# Reshaping a minibinder for a MarR family regulator

The target was a MarR family winged helix-turn-helix transcriptional regulator from Paeniglutamicibacter, possibly one domain of the full protein. Its site was a largely helical surface, rich in arginine, with an exposed tyrosine. All structures and binding effects described here were computed, and none was measured experimentally.

Target sequence: MPTSANITPPRDLSELFRRSTHRLRRTWTAKLAPFELTPYQSRALNCLDQQRWETESSATAGLRLKDIAERMRIAPRSATEVIDQLEAKKLVTRNADPLDRRATLVSLSDEGAALAQQVRSARRTHTEEYFGRLDAQERAELARILGKLAGSSDS

Starting binder, 64 residues: SRALELARQALAFLEEQKPYMSSDQFSRLRAEIQDKLMKAMNNPEYSPEIKEDLYFIALDVMEQ

This is the structural model for those sequences.
């Protein structure tokens, strides 16, 4: 009923925090849903995109599965599964390593590189849209308060 | 859902054990939890709502 909305009891900080974080997660999921990527798939794409930017030589544009697993901090078997999934989506390719033709490098396809860029842009846009309701002073104060709650002053 | 409950318990256990484990022990535990989460994310029987919650648990595990 609309009349009850005009008399608000003292706010429950736990409920407010729960509602705001739930909204943050829902809008994040909605923003990223069109890409149809698991978090593991997204991280693998990012590792490959970062390697592409760090390597200007065409001979070393990709990574071996062992290197991907190490960078992602996952088991080699899990890295193989993620790369198989990305290859099925045509987002990565496997090619012989030009420096060691017996080894296989994983690199982004053109589609994979474009998608990695879109995901980075979408994450940045989500942050701007979600926190854009706050002015600069409010954002600074929120960061200070959340830092206290997380204990980040100790780390 | 049982999958979410187990995933939340696994994350909580990982967080609790971090100061008591060597770097190698922790990495192996984290990798085992990540493998189970990957399998859950690929399970077509879970609803989109369950997978949304698992998504954020997976992100939290990655940040450990």
């Amino acid at each position: 009923m609309p009349t009850s909305a005009n008399i608000t009891p003292p706010r429950d900080l736990s409920e407010l925090f729960r509602r705001s974080t739930h909204r943050l997660r829902r809008t994040w999921t909605a923003k990223l849903a069109p890409f149809e990527l698991t978090p593991y798939q997204s991280r693998a794409l990012n590792c490959l995109d970062q390697q592409r930017w760090e390597t200007e030589s065409s001979a070393t544009a990709g990574l071996r599965l062992k290197d991907i697993a190490e960078r992602m901090r996952i088991a080699p078997r899990s890295a193989t599964e993620v790369i198989d999934q990305l290859e099925a989506k045509k987002l990565v390719t496997r090619n012989a390593d030009p420096l060691d033709r017996r080894a296989t490098l994983v690199s982004l396809s053109d589609e994979g590189a474009a998608l990695a860029q879109q995901v980075r842009s979408a994450r940045r846009t989500h942050t701007e849209e979600y926190f854009g309701r706050l002015d600069a002073q409010e954002r600074a104060e929120l960061a200070r308060i959340l830092g206290k709650l997380a204990g980040s002053s100790d780390s | 859902s049982r999958a979410l409950e187990l995933a939340r318990q696994a994350l909580a256990f990982l967080e609790e054990q971090k100061p008591y484990m060597s770097s190698d022990q922790f990495s192996r535990l984290r990798a085992e939890i990540q493998d189970k989460l990957m399998k859950a994310m690929n399970n077509p029987e879970y609803s989109p709502e369950i997978k949304e919650d698992l998504y954020f648990i997976a992100l939290d595990v990655m940040e450990q």

The binder initially approached with its second and third helices. Helix 2 lay against the target's Tyr40 and the stretch from Arg73 to Val82, while helix 3 ran from the target's Arg25 and Thr29 across Pro39 to Arg43. Each round was compared with the reference, the best design up to that point.

## Round 1: Met38Trp, Glu52Gln, Met62Gly

These three replacements were predicted to be strongly deleterious, and the variant could not be placed reliably. Binder Met38 had rested against target Tyr40, Ser78 and Val82, Glu52 against Thr29, and Met62 against Pro39, Tyr40 and Arg43. A rigid indole may have crowded the first patch, while glycine removed a packing side chain and tends to destabilize helices.

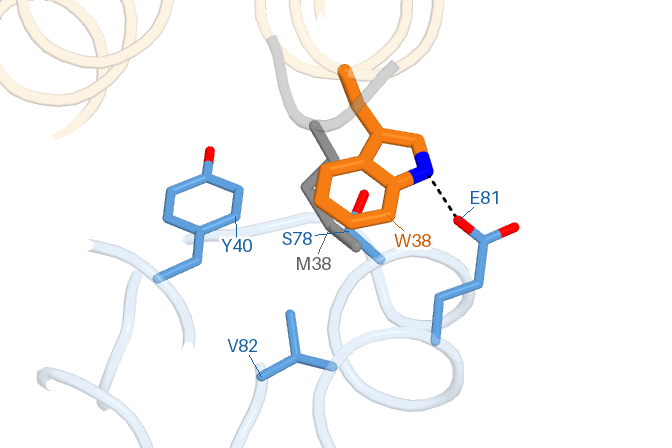
Met38Trp beside target Tyr40, Ser78, Glu81 and Val82, with the old side chain gray, the new one orange and target residues blue. Each close-up shows one of several predicted models, with close polar atoms joined by dashes; the text counts only contacts that most of the models share.

## Round 2: Tyr55Phe, Phe56Met, Leu59Phe

This variant underperformed in silico. Binder Tyr55 had leaned on target Pro39, Phe56 had met Arg25 and Trp28, and Leu59 had only grazed Pro39. All three positions stayed hydrophobic, yet no dependable arrangement emerged, suggesting that shape or the tyrosine hydroxyl mattered too.

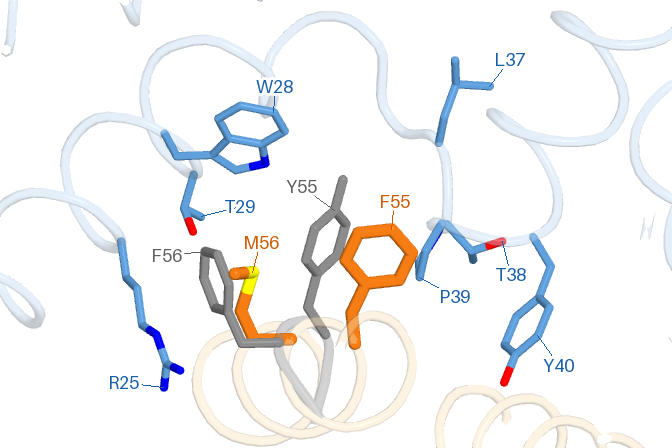
Tyr55Phe and Phe56Met near target Arg25, Trp28 and Pro39.

## Round 3: Gln34Leu, Met38Gln, Tyr55Glu

The modelled interface deteriorated sharply, leaving the binder's position uncertain. Its Gln34 had touched target Tyr40 and Ile74 and shared a backbone hydrogen bond with Tyr40. Leucine removed a polar side chain there, while glutamine and glutamate put polar groups where binder Met38 and Tyr55 had supplied nonpolar packing. Any of these could have been costly.

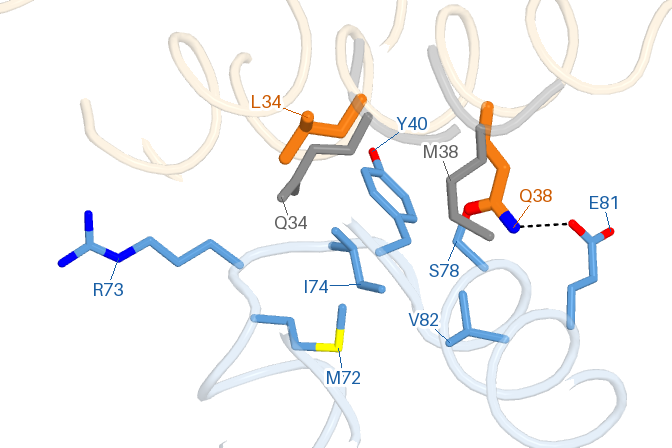
Met38Gln and Gln34Leu near target Tyr40, Ile74, Ser78 and Val82.

## Round 4: Gln34Glu, Asp60Glu, Glu63Val

Together these replacements underperformed badly in silico, with no credible docking. Binder Asp60 and Glu63 had formed salt bridges to target Arg25 and Arg43, respectively. Valine could not keep the second, and the longer glutamate may have strained the first. Gln34Glu also brought a charge next to the target's Tyr40 and Ile74.

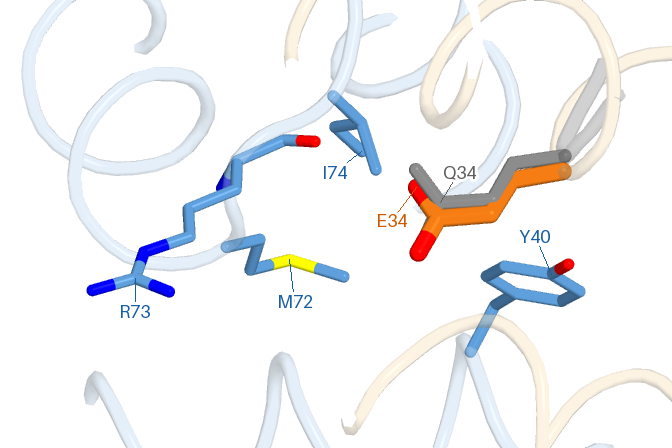
Gln34Glu beside target Tyr40, Arg73 and Ile74.

## Round 5: Ala58Gln

On its own, Ala58Gln was predicted to be highly deleterious. The binder's alanine had sat against target Tyr40, and with glutamine the complex could no longer be modelled with confidence. A methyl group lets a helix come very close to an aromatic ring, so the longer side chain probably lacked room.

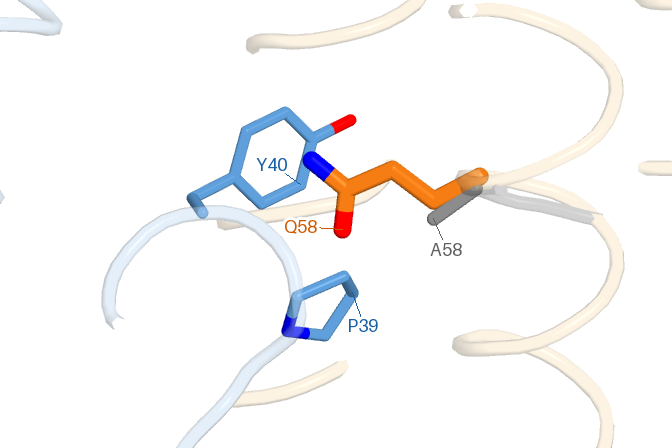
Ala58Gln beside target Pro39 and Tyr40.

## Round 6: Arg30Asp, Asp35Glu, Leu59Phe

With these replacements the modelled interface deteriorated greatly and lost its defined placement. Binder Arg30 had pressed against the like-charged target Arg73, and Asp35 had hydrogen-bonded to Ser78 near acidic Glu81. Aspartate at 30 could in principle have relieved repulsion, but a longer acid at 35 or a ring at 59 may have outweighed any benefit.

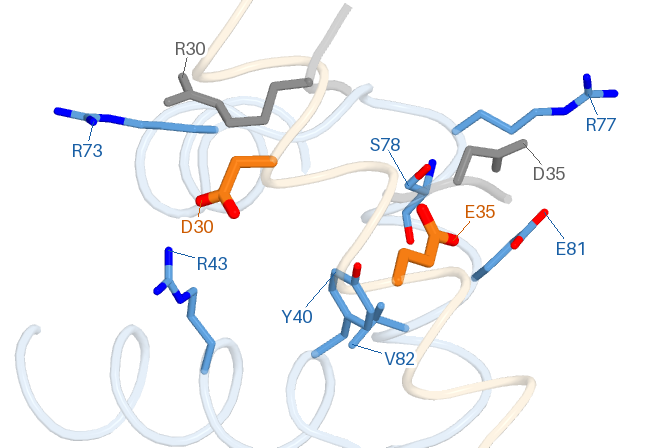
Asp35Glu and Arg30Asp near target Arg73, Arg77, Ser78 and Glu81.

## Round 7: Gln34Arg

Gln34Arg underperformed by a wide margin in silico, yielding no trustworthy complex. The binder's glutamine had fitted against target Tyr40 and Ile74. Arginine is longer and positively charged, and probably suited neither that space nor the neighbourhood of target Arg73.

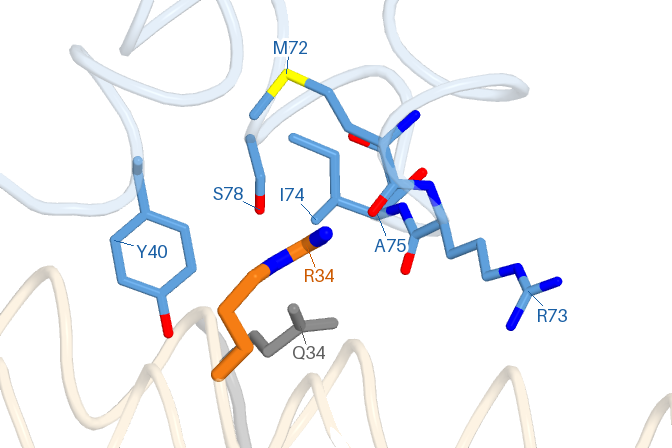
Gln34Arg near target Tyr40, Arg73, Ile74 and Ser78.

## Round 8: Arg30Trp

Arg30Trp outperformed the reference in silico. The like-charge encounter with target Arg73 gave way to a hydrogen bond from the binder's tryptophan to that residue's backbone, and the binder shifted. Its Asp35 left target Ser78 and Glu81 for a salt bridge with Arg77, Met41 reached Tyr40, and Asn42 hydrogen-bonded to Glu81, although Phe56 lost Trp28.

The gain may have come as much from this repositioning as from the new side chain. The variant became the reference.

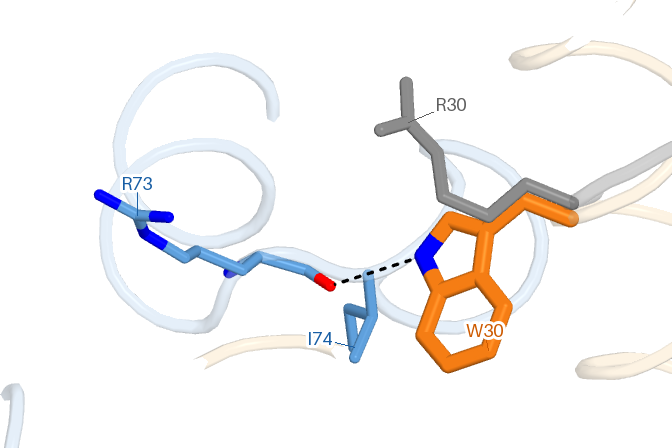
Arg30Trp beside target Arg73 and Ile74.

## Round 9: Met41Glu

The prediction for Met41Glu was strongly deleterious, with the binding geometry unresolved. Binder Met41 had covered target Thr38, Pro39 and Tyr40. Burying a carboxylate is expensive unless hydrogen-bond donors are well placed, and this version of the binder may not have positioned it to reach any.

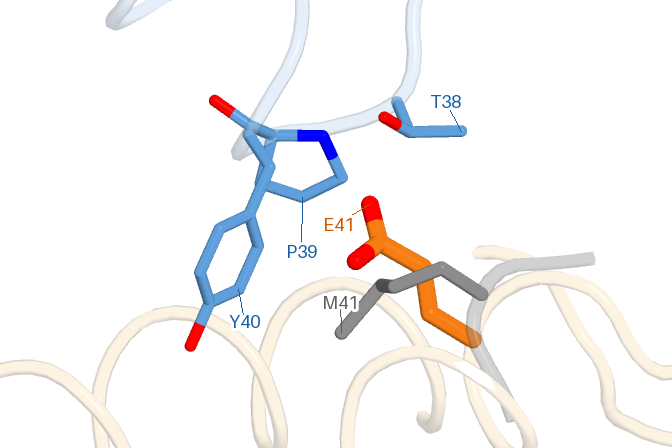
Met41Glu beside target Thr38, Pro39 and Tyr40.

## Round 10: Ala31Asp, Asp35Trp, Phe56Tyr

The modelled interface improved with this trio. Binder Asp31 settled against target Ala75, which the alanine had hardly reached. Trp35 gave up the aspartate's salt bridge but spread over target Arg77, Ser78 and Glu81, whose side chains offer surface for a broad ring. Tyr56 kept the contact with target Arg25 and added Arg26 and Thr29.

As the binder shifted, its Glu32 took over the salt bridge to target Arg77, Lys39 met Glu81, and Met38 gained a backbone hydrogen bond with Gln85. Binder Gln34 lost target Ile74, and Asn42 lost its bonds to Glu81 and Gln85. Broader packing plausibly explained the gain, though no single replacement was isolated. All three were carried forward.

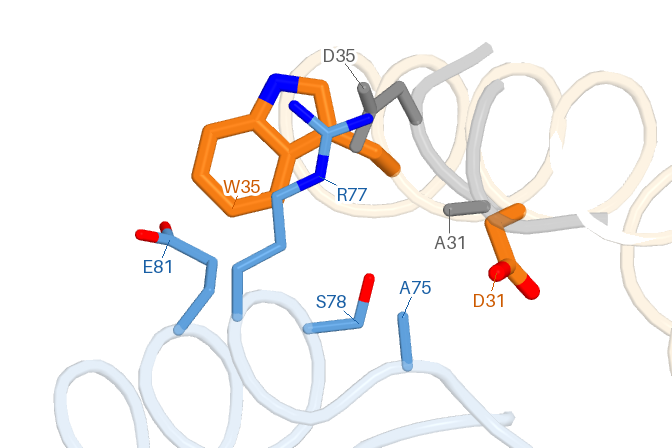
Asp35Trp and Ala31Asp near target Ala75, Arg77, Ser78 and Glu81.

## Round 11: Leu37Val, Met62Leu, Gln64Glu

This variant fell far below the reference in silico. Locally, little changed: binder position 37 still skimmed target Tyr40, position 64 had no stable partner, and Leu62 kept Pro39, Tyr40 and Arg43, adding a backbone hydrogen bond with the last.

Elsewhere, binder Glu52 gained a salt bridge to target Arg26, while Glu63 lost the one it had by then formed with Arg25, and Met38 lost its bond with Gln85. These modest changes did not readily explain so large a decline.

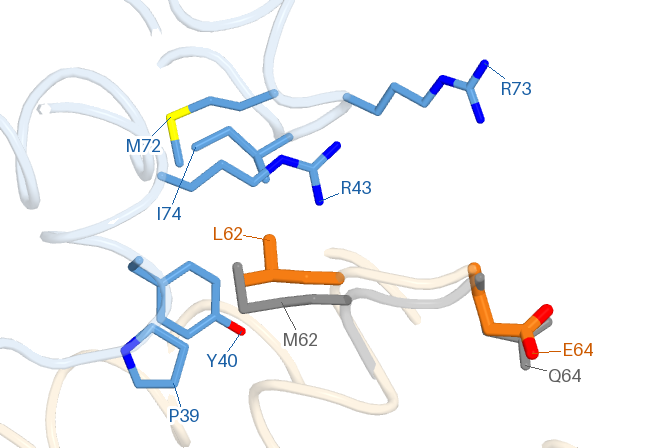
Met62Leu and Gln64Glu with target Pro39, Tyr40, Arg43 and Arg73.

## Round 12: Gln34Met, Trp35Phe, Tyr55Trp

These replacements were predicted to be severely deleterious, and no convincing placement was found. Methionine removed the amide of binder Gln34, which had hydrogen-bonded to target Tyr40. Phenylalanine offered less surface than Trp35 had laid over target Arg77, Ser78 and Glu81. Tryptophan may have overfilled the space that binder Tyr55 occupied against target Thr29, Thr38 and Pro39.

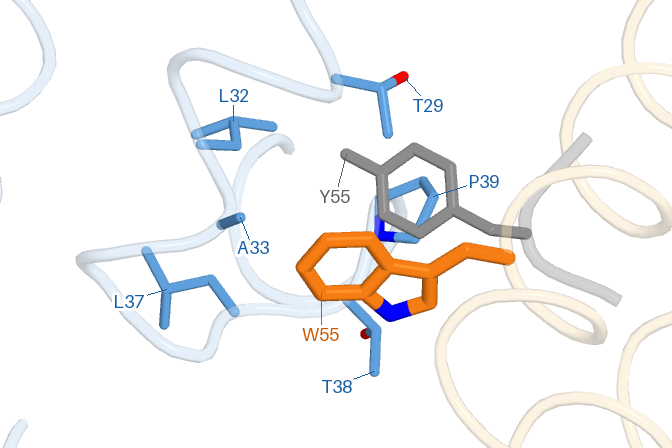
Tyr55Trp near target Thr29, Thr38 and Pro39.

## Round 13: Asp31Glu, Leu37Tyr, Tyr55Asn

The variant underperformed heavily in silico, and its orientation was doubtful. Asparagine could hardly reproduce the packing of the binder's Tyr55 ring around target Pro39. Tyrosine added bulk where binder Leu37 had just brushed target Tyr40, and glutamate lengthened the side chain facing target Ala75. Lost packing and crowding were both plausible causes.

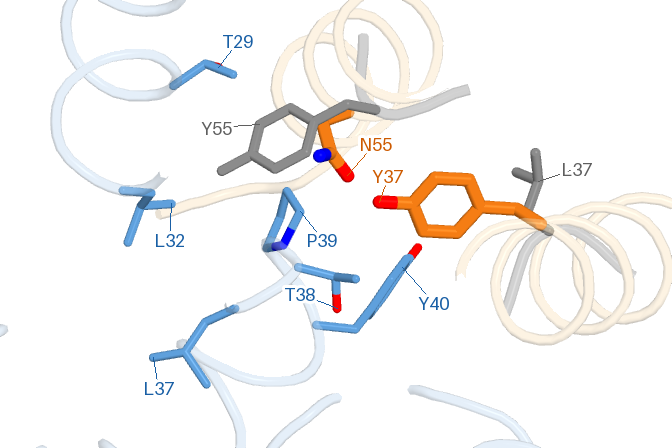
Tyr55Asn and Leu37Tyr near target Thr29, Pro39 and Tyr40.

## Round 14: Leu59Lys, Val61Arg, Glu63Val

Here the modelled interface deteriorated drastically, with no settled binding mode. Binder Leu59 had lain against target Arg25 and Pro39, Val61 had been at the edge of Tyr40, and Glu63 had paired with Arg25. Adding two positive charges and removing a negative one probably made helix 3 a poor match for this arginine-rich surface.

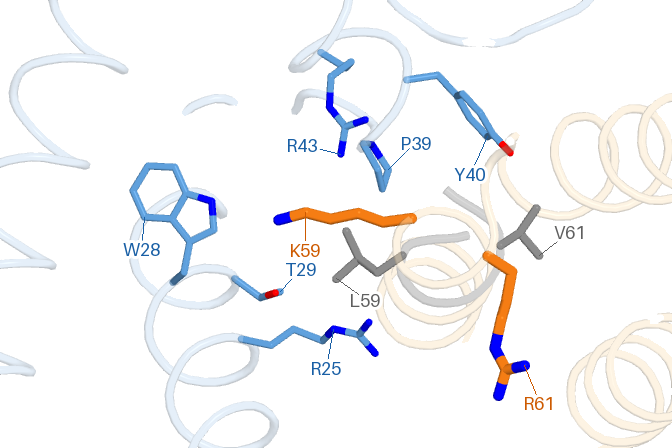
Leu59Lys and Val61Arg near target Arg25, Pro39, Tyr40 and Arg43.

## Round 15: Gln34Asn, Met38Thr, Ala58His

A strongly deleterious effect was predicted for this set, which could not be docked reliably. Asparagine shortened the reach of the binder amide that had bonded to target Tyr40. Threonine was smaller and more polar than binder Met38, which had nestled among target Tyr40, Ser78, Glu81 and Val82. Histidine, like glutamine earlier, may have been too large at binder position 58.

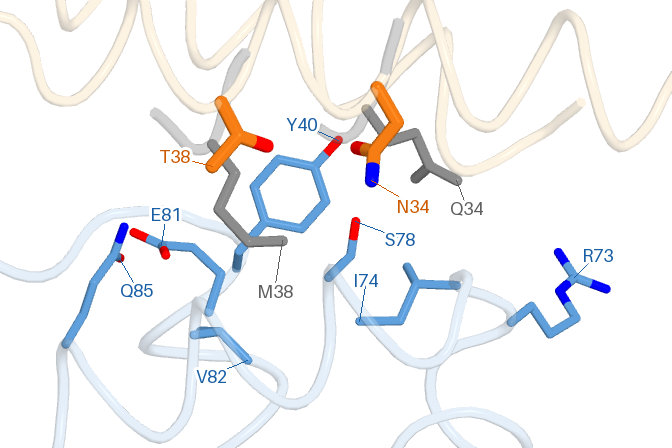
Met38Thr and Gln34Asn near target Tyr40, Ser78, Glu81 and Val82.

## Round 16: Met41Glu

Applied to the newer reference, Met41Glu again underperformed greatly in silico. Binder Met41 had touched target Thr38 and Pro39, and the glutamate variant gave no clear complex. As in round 9, the carboxylate may have displaced nonpolar packing without finding compensating partners.

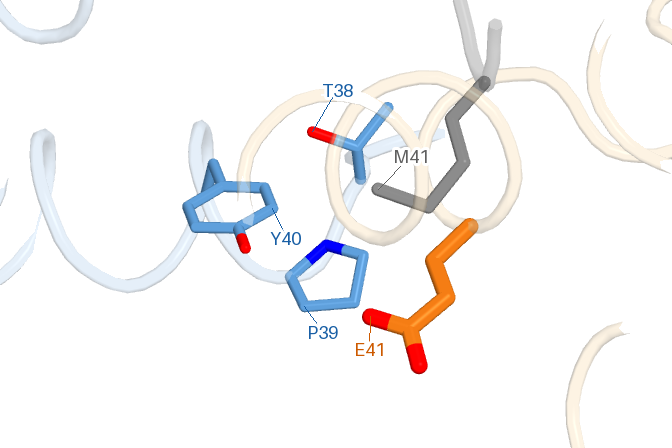
Met41Glu near target Thr38, Pro39 and Tyr40.

## Round 17: Asp60Asn, Glu63Phe, Gln64Thr

The modelled interface deteriorated markedly, and the binder's placement became unreliable. Its Asp60 and Glu63 had both formed salt bridges with target Arg25, whereas Gln64 had no lasting contact. Neutralizing both acids was the likeliest cause, though the replacements were not tested separately.

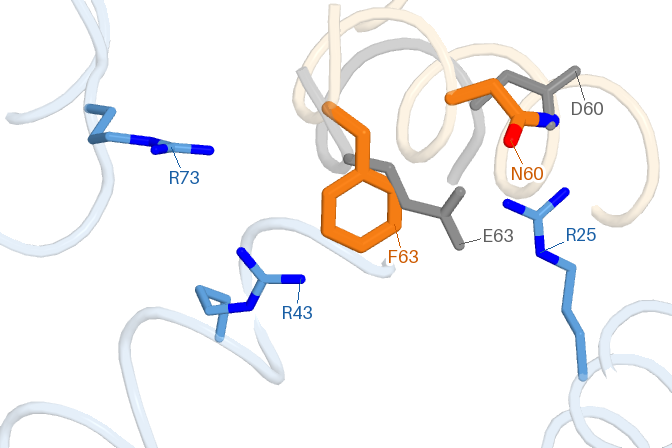
Glu63Phe and Asp60Asn with target Arg25, Arg43 and Arg73.

## Round 18: Trp30Arg, Met38Ile, Met41Glu

This combination outperformed the reference by a wide margin in silico. Binder Trp30 no longer had a steady target contact, and the restored arginine made none either. Ile38 kept methionine's packing against target Tyr40, Ser78, Glu81 and Val82, along with the backbone hydrogen bond to Gln85. Glu41 lay across target Thr38, Pro39 and Tyr40, hydrogen-bonding to Thr38 and to the Tyr40 backbone.

The binder shifted again. Its Gln34 left target Tyr40, met Ile74, and hydrogen-bonded to Ser78 and the Ala75 backbone, while Tyr55 lost Thr29.

Met41Glu had twice been deleterious alone, so its effect evidently depended on context. The compact isoleucine, the change at position 30, or both may have allowed a placement in which the carboxylate found donors. The variant became the reference.

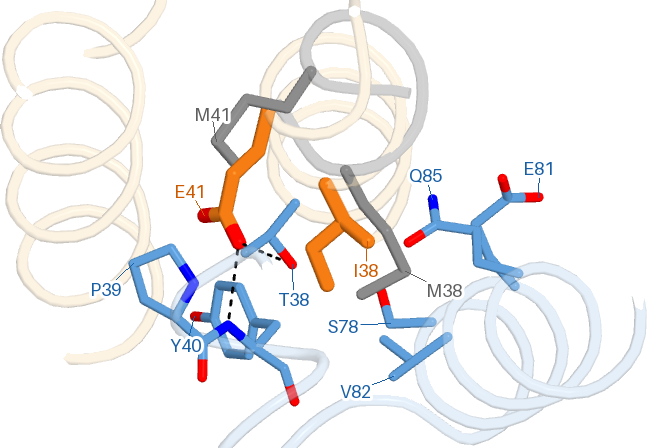
Met38Ile and Met41Glu with target Thr38, Pro39, Tyr40, Ser78 and Val82.

## Round 19: Gln34Tyr, Glu41Ser, Glu52Asp

These replacements were predicted to be very deleterious, leaving no well-supported complex. Tyrosine was unlikely to reproduce the bonds from binder Gln34 to target Ala75 and Ser78, and serine probably could not reach the partners of binder Glu41. Aspartate shortened binder Glu52, which had packed against target Arg25, paired with Arg26 and hydrogen-bonded to Thr29.

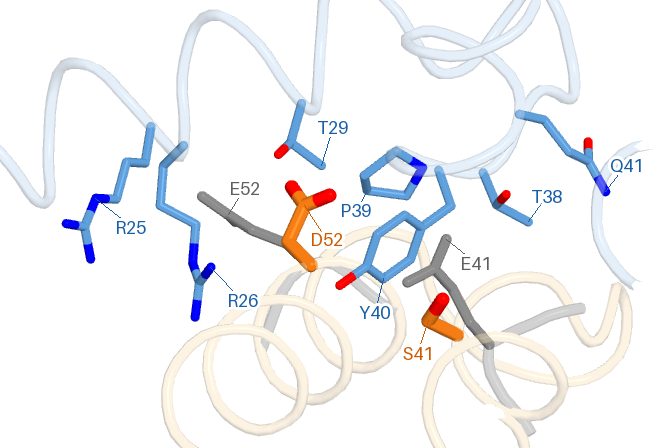
Glu52Asp and Glu41Ser near target Arg26, Thr29, Thr38 and Tyr40.

## The final design

The round 18 design was the best overall, with a confidently modelled interface that far outperformed the start in silico. It carried Ala31Asp, Asp35Trp, Met38Ile, Met41Glu and Phe56Tyr, with position 30 back at arginine.

Final binder: SRALELARQALAFLEEQKPYMSSDQFSRLRDEIQWKLIKAENNPEYSPEIKEDLYYIALDVMEQ

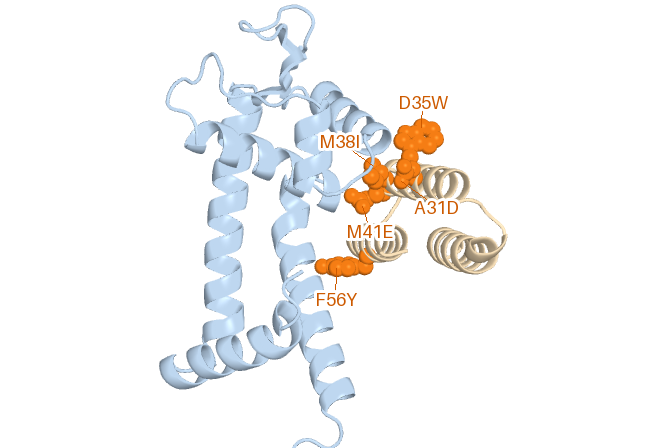
The final complex, with the target pale blue, the binder pale orange and side chains that differ from the start as orange spheres.

## What this target wants from a binder

The predictions favored close packing around target Pro39 and Tyr40. On the binder, that meant a medium-sized hydrophobic residue at 38, tyrosine at 55, which finally also hydrogen-bonded to target Arg43, and a small alanine at 58. Aromatic rings at binder positions 35 and 56 covered target Arg77 and Arg25, respectively.

Polar groups needed the right reach. Binder Gln34 bonded to target Ala75 and Ser78, and every variant that replaced it underperformed. Binder Glu41 bonded to target Thr38 and Tyr40, but was favored only alongside Ile38 and Arg30. Acids at the edges matched the target's arginines, with binder Glu32 meeting Arg77, and Glu52 and Asp53 meeting Arg26.

The predictions argued most directly against enlarging binder position 58, placing arginine at 34, or introducing Glu41 alone. Less certainly, because those replacements came in groups, they disfavored polar or very bulky residues at 38, replacing Tyr55, and stripping negative charge from helix 3.